# Antibody substitutions against a Rothia HEAT repeat protein

The target is a HEAT repeat domain-containing protein from Rothia.

Target sequence: MGEELKRVVAYKLLSADRDTVIDGLMEMVFAVGDVTWVSEQLCEQADSADTGVSSLAITCFGHLAQLHQQVGDTSRIFQLLRDKHRSPVPDIRGAAEDAMEDISVFMGIDLRKK

Starting antibody Fv, numbered sequentially along each chain: VH: EVQLVQSGAEVKKPGSSVKVSCKASGGIFKRYAYSWVRQAPGQGLEWMGGILPFFDIANYAQKFQGRVTITADESTSTAYMELSSLRSEDTAVYYCARDQNDGSLYPAGFGSWGQGTLVTVSS VL: NFMLTQPHSVSESPGKTVTISCTRSSGSIGSNPVYWYQQRPGSAPTTVIYRNDRRPSGVPDRFSGSIDSSSNSASLTISGLKTEDEADYYCQSFDRSLRAAVFGGGTKLTVL

The predicted pose of the binder on its target:
């Protein structure tokens, strides 16, 4: 069950079709229980040249915080969010702010303090 | 371009239920969060609840918990709000609203509003 | 759990500038983006500012939004006031722990 869903999602994330990639992001965050695996995929998609894909991938760390009270490798993920929070791109900064605030609320960790 | 078209005005008796529809066009329906906001005559805007259709996950304001049900039908791109046990103070214009299309898929705020549906609960 | 407080009414002459405040009762105004809606009499609301200071397409640049952390408030500023700006204005933010939108009480703008 879980391995088949990961295969379906991995296939979608490789798609050239933006809407298929976005569906894959949403499916894995809400349906795949392996937070470590999901967060690895999110890290990759957070660097997408498509701002719609990358901003959603960043926002999804907030969704993981809400759903699972964890985000994966905290060292890697928190640094990624701090870097994205300094982005010159408003949608990327906004996504990072949303994710950091969700982590504060649902995990009790304030990434903005440092 | 986004359009949210709501069902027509309704007159209801106390104790009954009303179900208002909100048909969305523009964009992919399941990728947005939809909220219901009401406004009693001469009053401000009051958030009732919202839904993320992708997962059929709804949240409700505490005031309406137990009386409101918010649903979505992806096949028709339509969100619904049903309010039960109607009372005269439920007389209001009911709006649907869709999140701002900023890529967050998060119901933090609204970019588009329906035209409103007047529901009158007459005693 | 926080409230957003707006003045009940403001008025100003055509061509002048008005600022409508939106003060958050607890927690930081900067913790969640602020939205502003215009509602003309008999009409549905329309979004004039999203995420603190951004304008949707079609909203004139004389509408602007800002955040002030020292007063814990957001502001909507309308310069070059026109009679068509006469409307009710609502601020809105989001409570993440409740996943609930929070509206201000609204401000009636009269253009004299």
């Amino acid at each position: 069950m879980g391995e088949e869903l990961k295969r379906v999602v991995a296939y979608k994330l490789l798609s050239a079709d933006r809407d298929t990639v976005i569906d894959g992001l949403m499916e894995m965050v809400f349906a795949v229980g392996d937070v470590t695996w999901v967060s690895e995929q999110l890290c990759e998609q957070a660097d997408s040249a498509d701002t719609g894909v990358s901003s959603l991938a960043i926002t999804c760390f907030g969704h993981l915080a809400q759903l699972h009270q964890q985000v994966g490798d905290t060292s890697r993920i928190f640094q990624l969010l701090r870097d994205k929070h300094r982005s010159p791109v408003p949608d990327i900064r906004g996504a990072a702010e949303d994710a950091m605030e969700d982590i504060s609320v649902f995990m009790g960790i304030d990434l903005r303090k440092k | 371009e986004v359009q949210l078209v709501q069902s027509g005005a309704e007159v209801k008796k106390p104790g009954s239920s009303v179900k208002v529809s909100c048909k969305a066009s523009g964009g992919i329906f399941k990728r947005y969060a939809y909220s219901w906001v009401r406004q009693a005559p001469g009053q401000g805007l009051e958030w009732m609840g919202g839904i993320l259709p992708f997962f059929d996950i709804a949240n409700y304001a505490q005031k309406f918990q137990g009386r409101v049900t918010i649903t979505a039908d992806e096949s028709t791109s339509t969100a619904y709000m049903e309010l039960s046990s109607l009372r005269s103070e439920d007389t209001a214009v009911y709006y649907c609203a869709r999140d701002q299309n900023d890529g967050s898929l998060y119901p933090a705020g609204f970019g588009s509003w329906g035209q409103g549906t007047l529901v009158t609960v007459s005693s | 759990n926080f409230m957003l407080t707006q003045p009940h009414s403001v008025s100003e002459s055509p061509g002048k500038t008005v600022t409508i405040s939106c003060t958050r009762s607890s927690g930081s105004i900067g913790s969640n983006p602020v939205y502003w809606y215009q509602q003309r009499p008999g009409s549905a609301p329309t979004t004039v500012i999203y995420r603190n200071d951004r304008r949707p397409s079609g909203v004139p640049d004389r509408f602007s939004g800002s955040i002030d952390s020292s007063s814990n408030s957001a502001s909507l500023t309308i310069s070059g006031l026109k009679t068509e700006d006469e409307a009710d204005y609502y601020c809105q933010s989001f409570d993440r722990s409740l996943r609930a939108a929070v509206f201000g009480g609204g401000t009636k703008l009269t253009v004299l």

Every structure and outcome here reflects a computational model's view of the interface, and none comes from a lab measurement.

## Round 1

What happens with L to Y at position 105 of the heavy chain, in CDR-H3?

Prediction: The variant scores below the starting design, which remains the parent sequence. Heavy L105 only grazes target H63, and with tyrosine the model cannot place the antibody reliably. A larger, more polar ring may fit poorly here, though the contacts do not establish a cause.

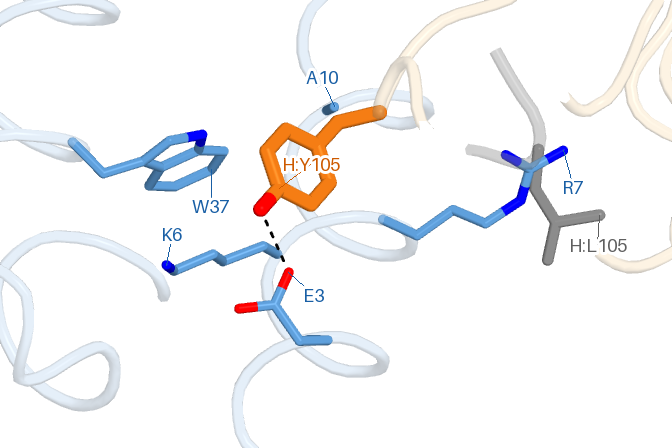
Heavy L to Y at position 105, with the old binder laid onto the new pose, the old side chain in gray, the new in orange, and target E3, K6, R7, A10 and W37 in blue. In every panel, a dashed line is a polar contact in that particular model; the text counts only contacts that most of the models share.

## Round 2

How does R to N at position 31 of the heavy chain, in CDR-H1, fare?

Prediction: Predicted affinity decreases sharply, and the parent sequence is kept. Heavy R31 forms a salt bridge with target D19 and rests against target I22, whereas the asparagine variant has no dependable pose. Asparagine is short and neutral, so it probably supplies neither the charge nor the reach this acidic helix calls for.

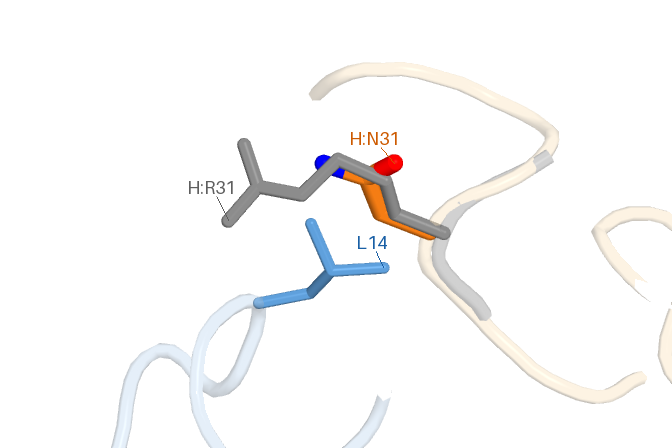
Heavy R to N at position 31, with the old binder overlaid on the new pose and target L14 drawn.

## Round 3

What is the effect of S to R at position 104 of the heavy chain, in CDR-H3?

Prediction: Predicted affinity increases greatly, and this variant becomes the parent sequence. Where serine only brushes target H63, heavy R104 makes a salt bridge with target D98. Its neighbour, heavy L105, also gains packing against target L67. The likely explanation is that a long, positive side chain reaches an acidic group that serine cannot, and helps seat the loop.

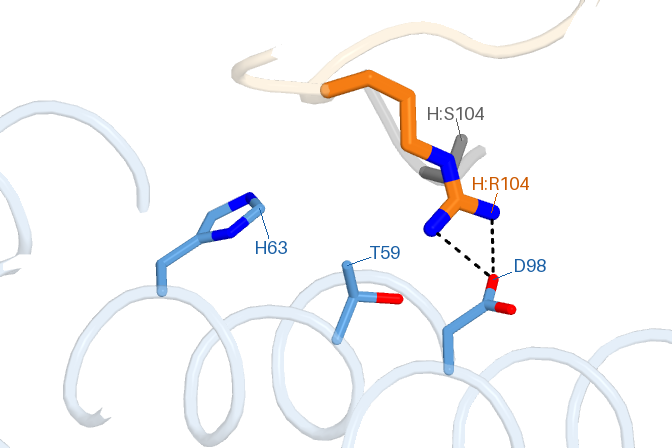
Heavy S to R at position 104 near target T59, H63 and D98, with the old binder overlaid on the new pose.

## Round 4

What follows from R to T at position 104 of the heavy chain?

Prediction: This substitution is predicted to be severely damaging, so heavy R104 stays. Threonine cannot make the salt bridge to target D98, and the placement of the antibody becomes uncertain. Serine and threonine are both small and neutral, and both fall far short of arginine, which suggests that charge and length matter here.

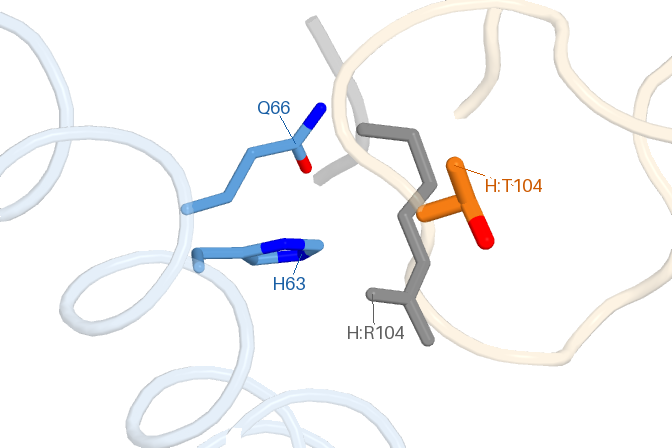
Heavy R to T at position 104 near target H63 and Q66, with the old binder overlaid on the new pose.

## Round 5

How does the design respond to R to K at position 96 of the light chain, in CDR-L3?

Prediction: It scores far below the parent sequence, and lysine is not adopted. Light R96 forms salt bridges with target D98 and D102 while lying against target E101, V105 and F106. With lysine, no trustworthy pose emerges. Positive charge alone seems insufficient, perhaps because arginine's broad, flat guanidinium group can span neighbouring carboxylates in a way that lysine's amine cannot.

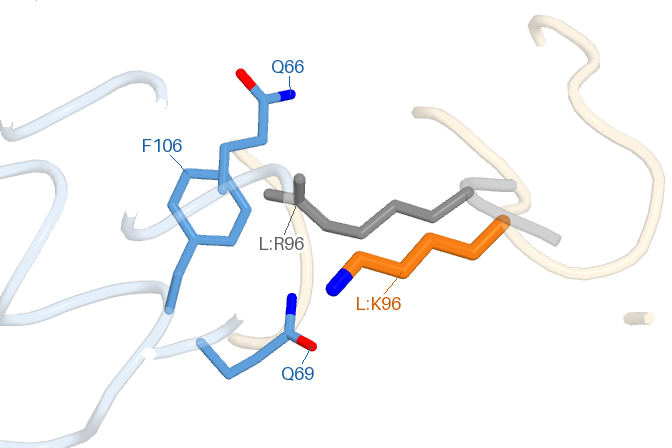
Light R to K at position 96 with target Q66, Q69 and F106, the old binder superimposed on the new pose.

## Round 6

What about R to Y at position 96 of the light chain?

Prediction: A large decrease in predicted affinity leaves light R96 in place. The model finds no convincing arrangement for the tyrosine variant. An aromatic ring could in principle pack near target V105 and F106, but it has no charge to offer target D98 and D102. Taken with lysine, this points to a need for both arginine's charge and its shape.

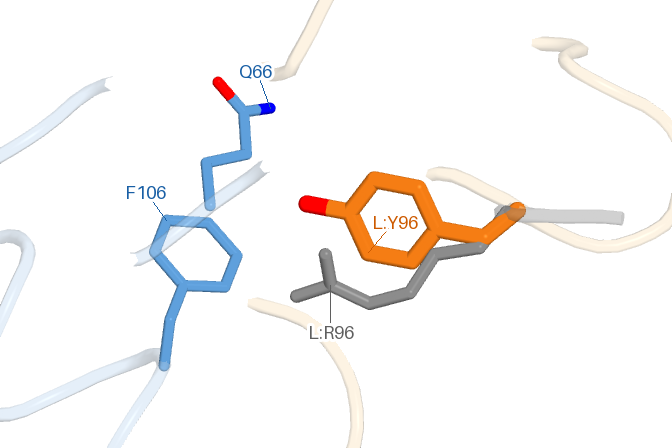
Light R to Y at position 96 with target Q66 and F106, the old binder superimposed on the new pose.

## Round 7

What does G to S at position 103 of the heavy chain, in CDR-H3, do?

Prediction: Serine is predicted to be highly damaging, and glycine is retained. The backbone hydrogen bond to target H63 survives, and the new side chain adds packing against target M26 and L56. Elsewhere, however, light R51 loses its packing and backbone hydrogen bond with target G94, along with a salt bridge to target E97. Making room for a side chain may shift the antibody enough to disturb the light chain.

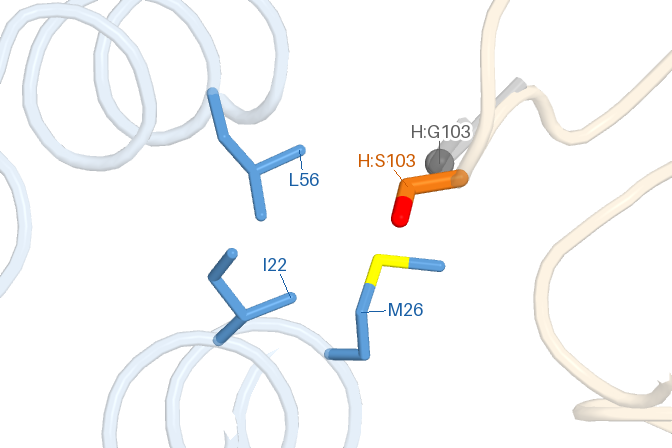
Heavy G to S at position 103 beside target I22, M26 and L56.

## Round 8

Where does L to P at position 105 of the heavy chain rank?

Prediction: It scores far below the parent sequence, which keeps leucine. In that sequence, heavy L105 sits against target H63, Q66 and L67, but the proline variant cannot be positioned with confidence. Proline restricts the backbone and lacks leucine's reach, so it may distort CDR-H3. Since tyrosine also scores lower, a flexible aliphatic side chain of moderate size appears to suit this spot.

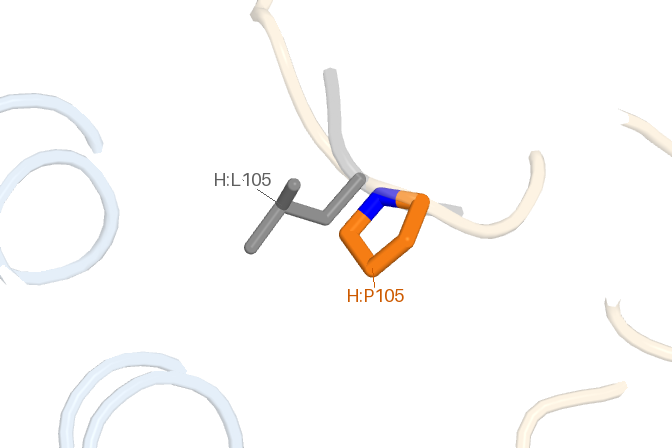
Heavy L to P at position 105, with the old binder overlaid on the new pose and no target residue near enough to draw.

## Round 9

What comes of G to Q at position 103 of the heavy chain?

Prediction: Predicted affinity decreases steeply, so the parent sequence stands. Like serine, glutamine preserves the backbone hydrogen bond to target H63 and adds contact with target M26 and L56. This time, heavy I28 loses its packing against target D19. Both replacements gain contacts locally and shed them elsewhere, suggesting that the loop depends on glycine's small size or backbone freedom.

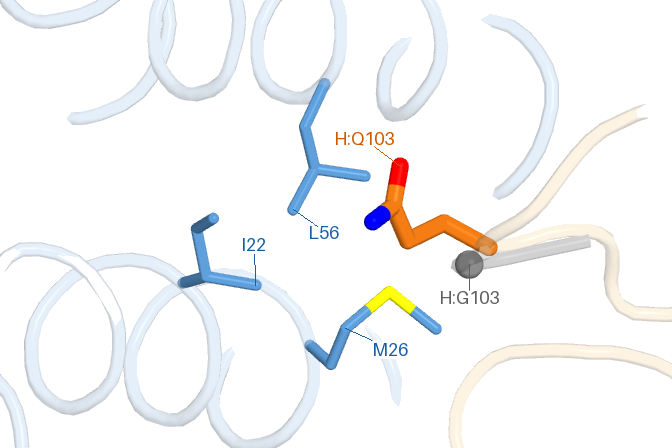
Heavy G to Q at position 103 beside target I22, M26 and L56.

## Round 10

How does D to E at position 102 of the heavy chain, in CDR-H3, compare?

Prediction: The substitution is predicted to be advantageous and joins the parent sequence. Heavy D102 has no consistent contact with the target, while heavy E102 just reaches target I22 and L56. The charge is unchanged, so the extra methylene may allow a closer fit against these nonpolar residues. Such faint contact is only a partial explanation.

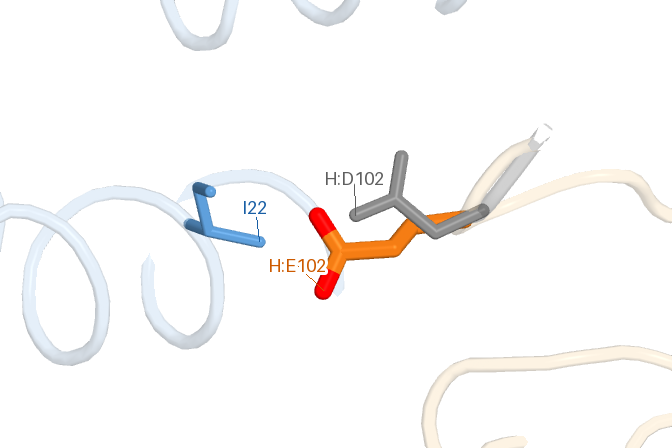
Heavy D to E at position 102 next to target I22.

## Round 11

What happens when heavy A to F at position 33, in CDR-H1, is paired with light N to S at position 32, in CDR-L1?

Prediction: Predicted affinity increases, and both substitutions pass into the parent sequence. Neither position touches the target steadily, before or after. Elsewhere, heavy K30 regains the salt bridge to target D23 seen in the starting design, and light R51 loses its salt bridge to target E97. An indirect effect on loop shape is plausible, but neither substitution can be credited alone.

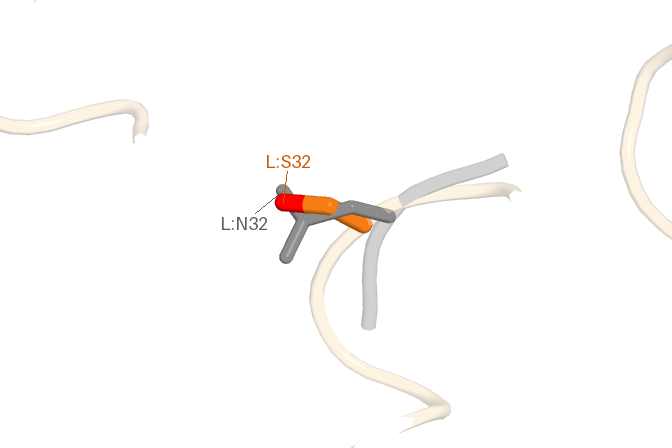
Light N to S at position 32, with no target residue near enough to draw.

## Round 12

What is the result of R to Y at position 54 of the light chain, in CDR-L2?

Prediction: Tyrosine is predicted to be tolerated, scoring about level with the parent sequence, and is not carried forward. Both side chains lie against target P90. Arginine's salt bridge with target D91 gives way to a hydrogen bond between tyrosine and target R93, so one polar interaction may make up for the other.

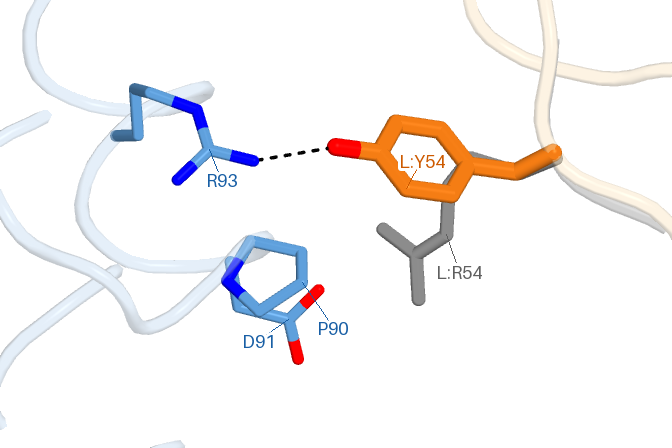
Light R to Y at position 54 with target P90, D91 and R93.

## Round 13

How does F to S at position 55 of the heavy chain, in CDR-H2, turn out?

Prediction: Predicted affinity is essentially unchanged, and the parent sequence keeps phenylalanine. Heavy F55 covers target M26, E27 and F30, while serine contacts only F30. Heavy L52, F54 and L105 all gain packing against target F30, although heavy I57 loses it. Surrounding nonpolar residues seem able to compensate for the missing ring.

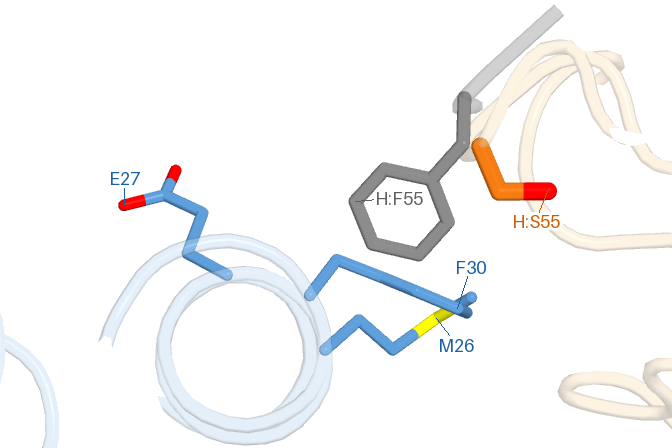
Heavy F to S at position 55 with target M26, E27 and F30.

## Round 14

What does R to I at position 31 of the heavy chain bring?

Prediction: The variant scores far below the parent sequence and is set aside. By now, heavy R31 forms salt bridges with target D19 and D23, hydrogen bonds to the D19 backbone, and packs against target D19, I22 and M26. Isoleucine keeps only the I22 contact, and heavy Y106 also loses its packing against target Q66. As with asparagine, removing a long, positive side chain is the probable cause.

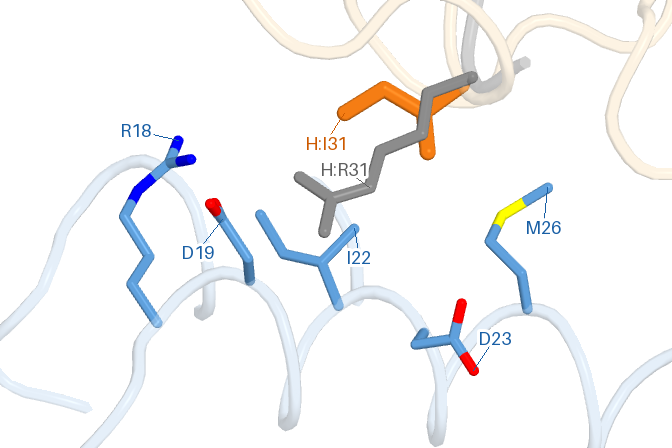
Heavy R to I at position 31 with target R18, D19, I22, D23 and M26.

## Round 15

Where does F to I at position 55 of the heavy chain leave the design?

Prediction: It scores about the same as the parent sequence, which is retained. Isoleucine holds on to target F30 but not M26 or E27. Heavy L52 and L105 pick up contact with target F30, and light R99 gains a hydrogen bond to target Q66. Meanwhile, heavy F54 loses contact with target D23, and heavy I57 with target F30. These exchanges appear to balance, much as they do with serine.

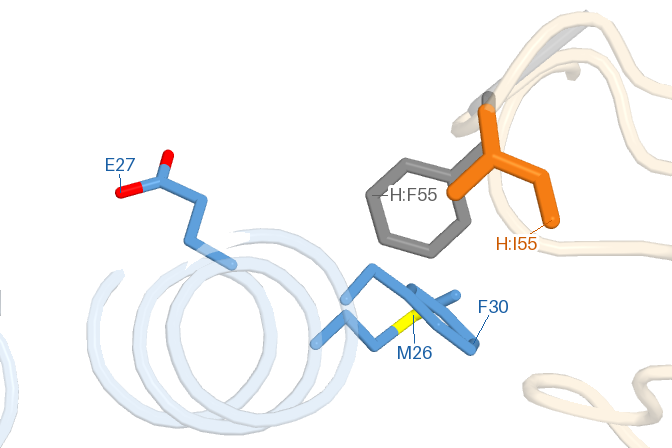
Heavy F to I at position 55 with target M26, E27 and F30.

## Round 16

What is the outcome of S to G at position 31 of the light chain, in CDR-L1?

Prediction: Glycine is predicted to be tolerated, with no clear change, so the parent sequence keeps serine. Either residue only skims target E101, which suggests that the serine hydroxyl contributes little to the interface.

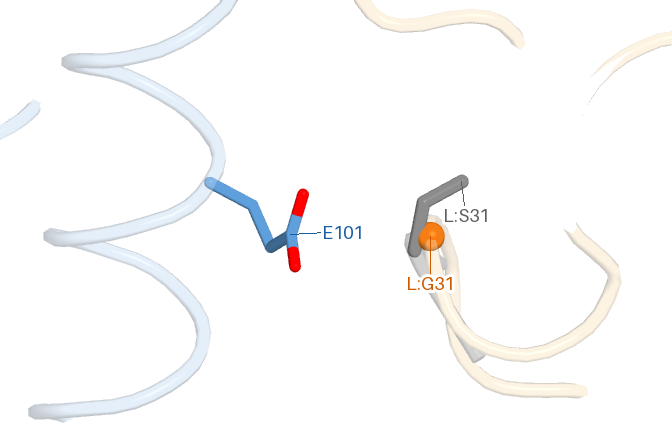
Light S to G at position 31 next to target E101.

## Which design ranks highest?

The parent sequence from round 11 is the best overall, with predicted affinity far above that of the starting design. Its heavy chain carries A to F at position 33, D to E at position 102 and S to R at position 104. Its light chain carries N to S at position 32. The interface is modelled with confidence.

Final sequence: VH: EVQLVQSGAEVKKPGSSVKVSCKASGGIFKRYFYSWVRQAPGQGLEWMGGILPFFDIANYAQKFQGRVTITADESTSTAYMELSSLRSEDTAVYYCARDQNEGRLYPAGFGSWGQGTLVTVSS VL: NFMLTQPHSVSESPGKTVTISCTRSSGSIGSSPVYWYQQRPGSAPTTVIYRNDRRPSGVPDRFSGSIDSSSNSASLTISGLKTEDEADYYCQSFDRSLRAAVFGGGTKLTVL

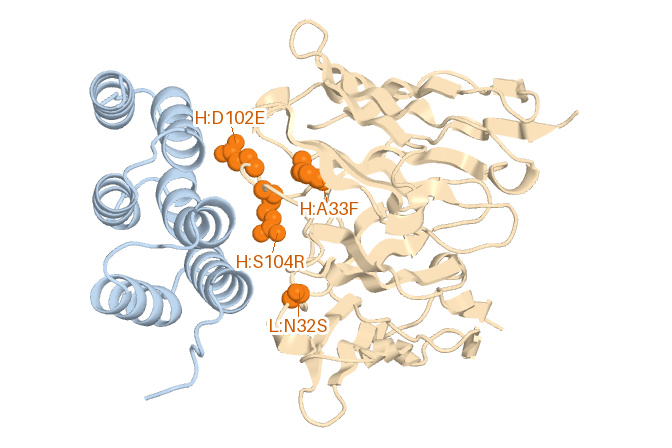
The whole final complex, with the target in pale blue, the binder in pale orange and the side chains that differ from the start as orange spheres.

## What does this target want from a binder?

Above all, the predictions favor arginines facing the target's acidic helices. Heavy R31 pairs with target D19 and D23, heavy R104 with target D98, and light R96 with target D98 and D102. Every alternative tried at these positions scores far lower, including lysine at light position 96.

In CDR-H3, they favor glycine at heavy position 103, whose backbone bonds to target H63, and leucine at heavy position 105, against target H63, Q66 and L67. Glutamate is preferred over aspartate at heavy position 102, near target I22. Heavy F33 and light S32 are favored as a pair, without steady target contact.

There is more freedom at heavy position 55, where serine or isoleucine can face target F30, at light position 54, which accepts tyrosine, and at light position 31, which accepts glycine. The predictions argue against replacing the three key arginines, putting tyrosine or proline at heavy position 105, or adding a side chain at heavy position 103, even one that makes new contacts.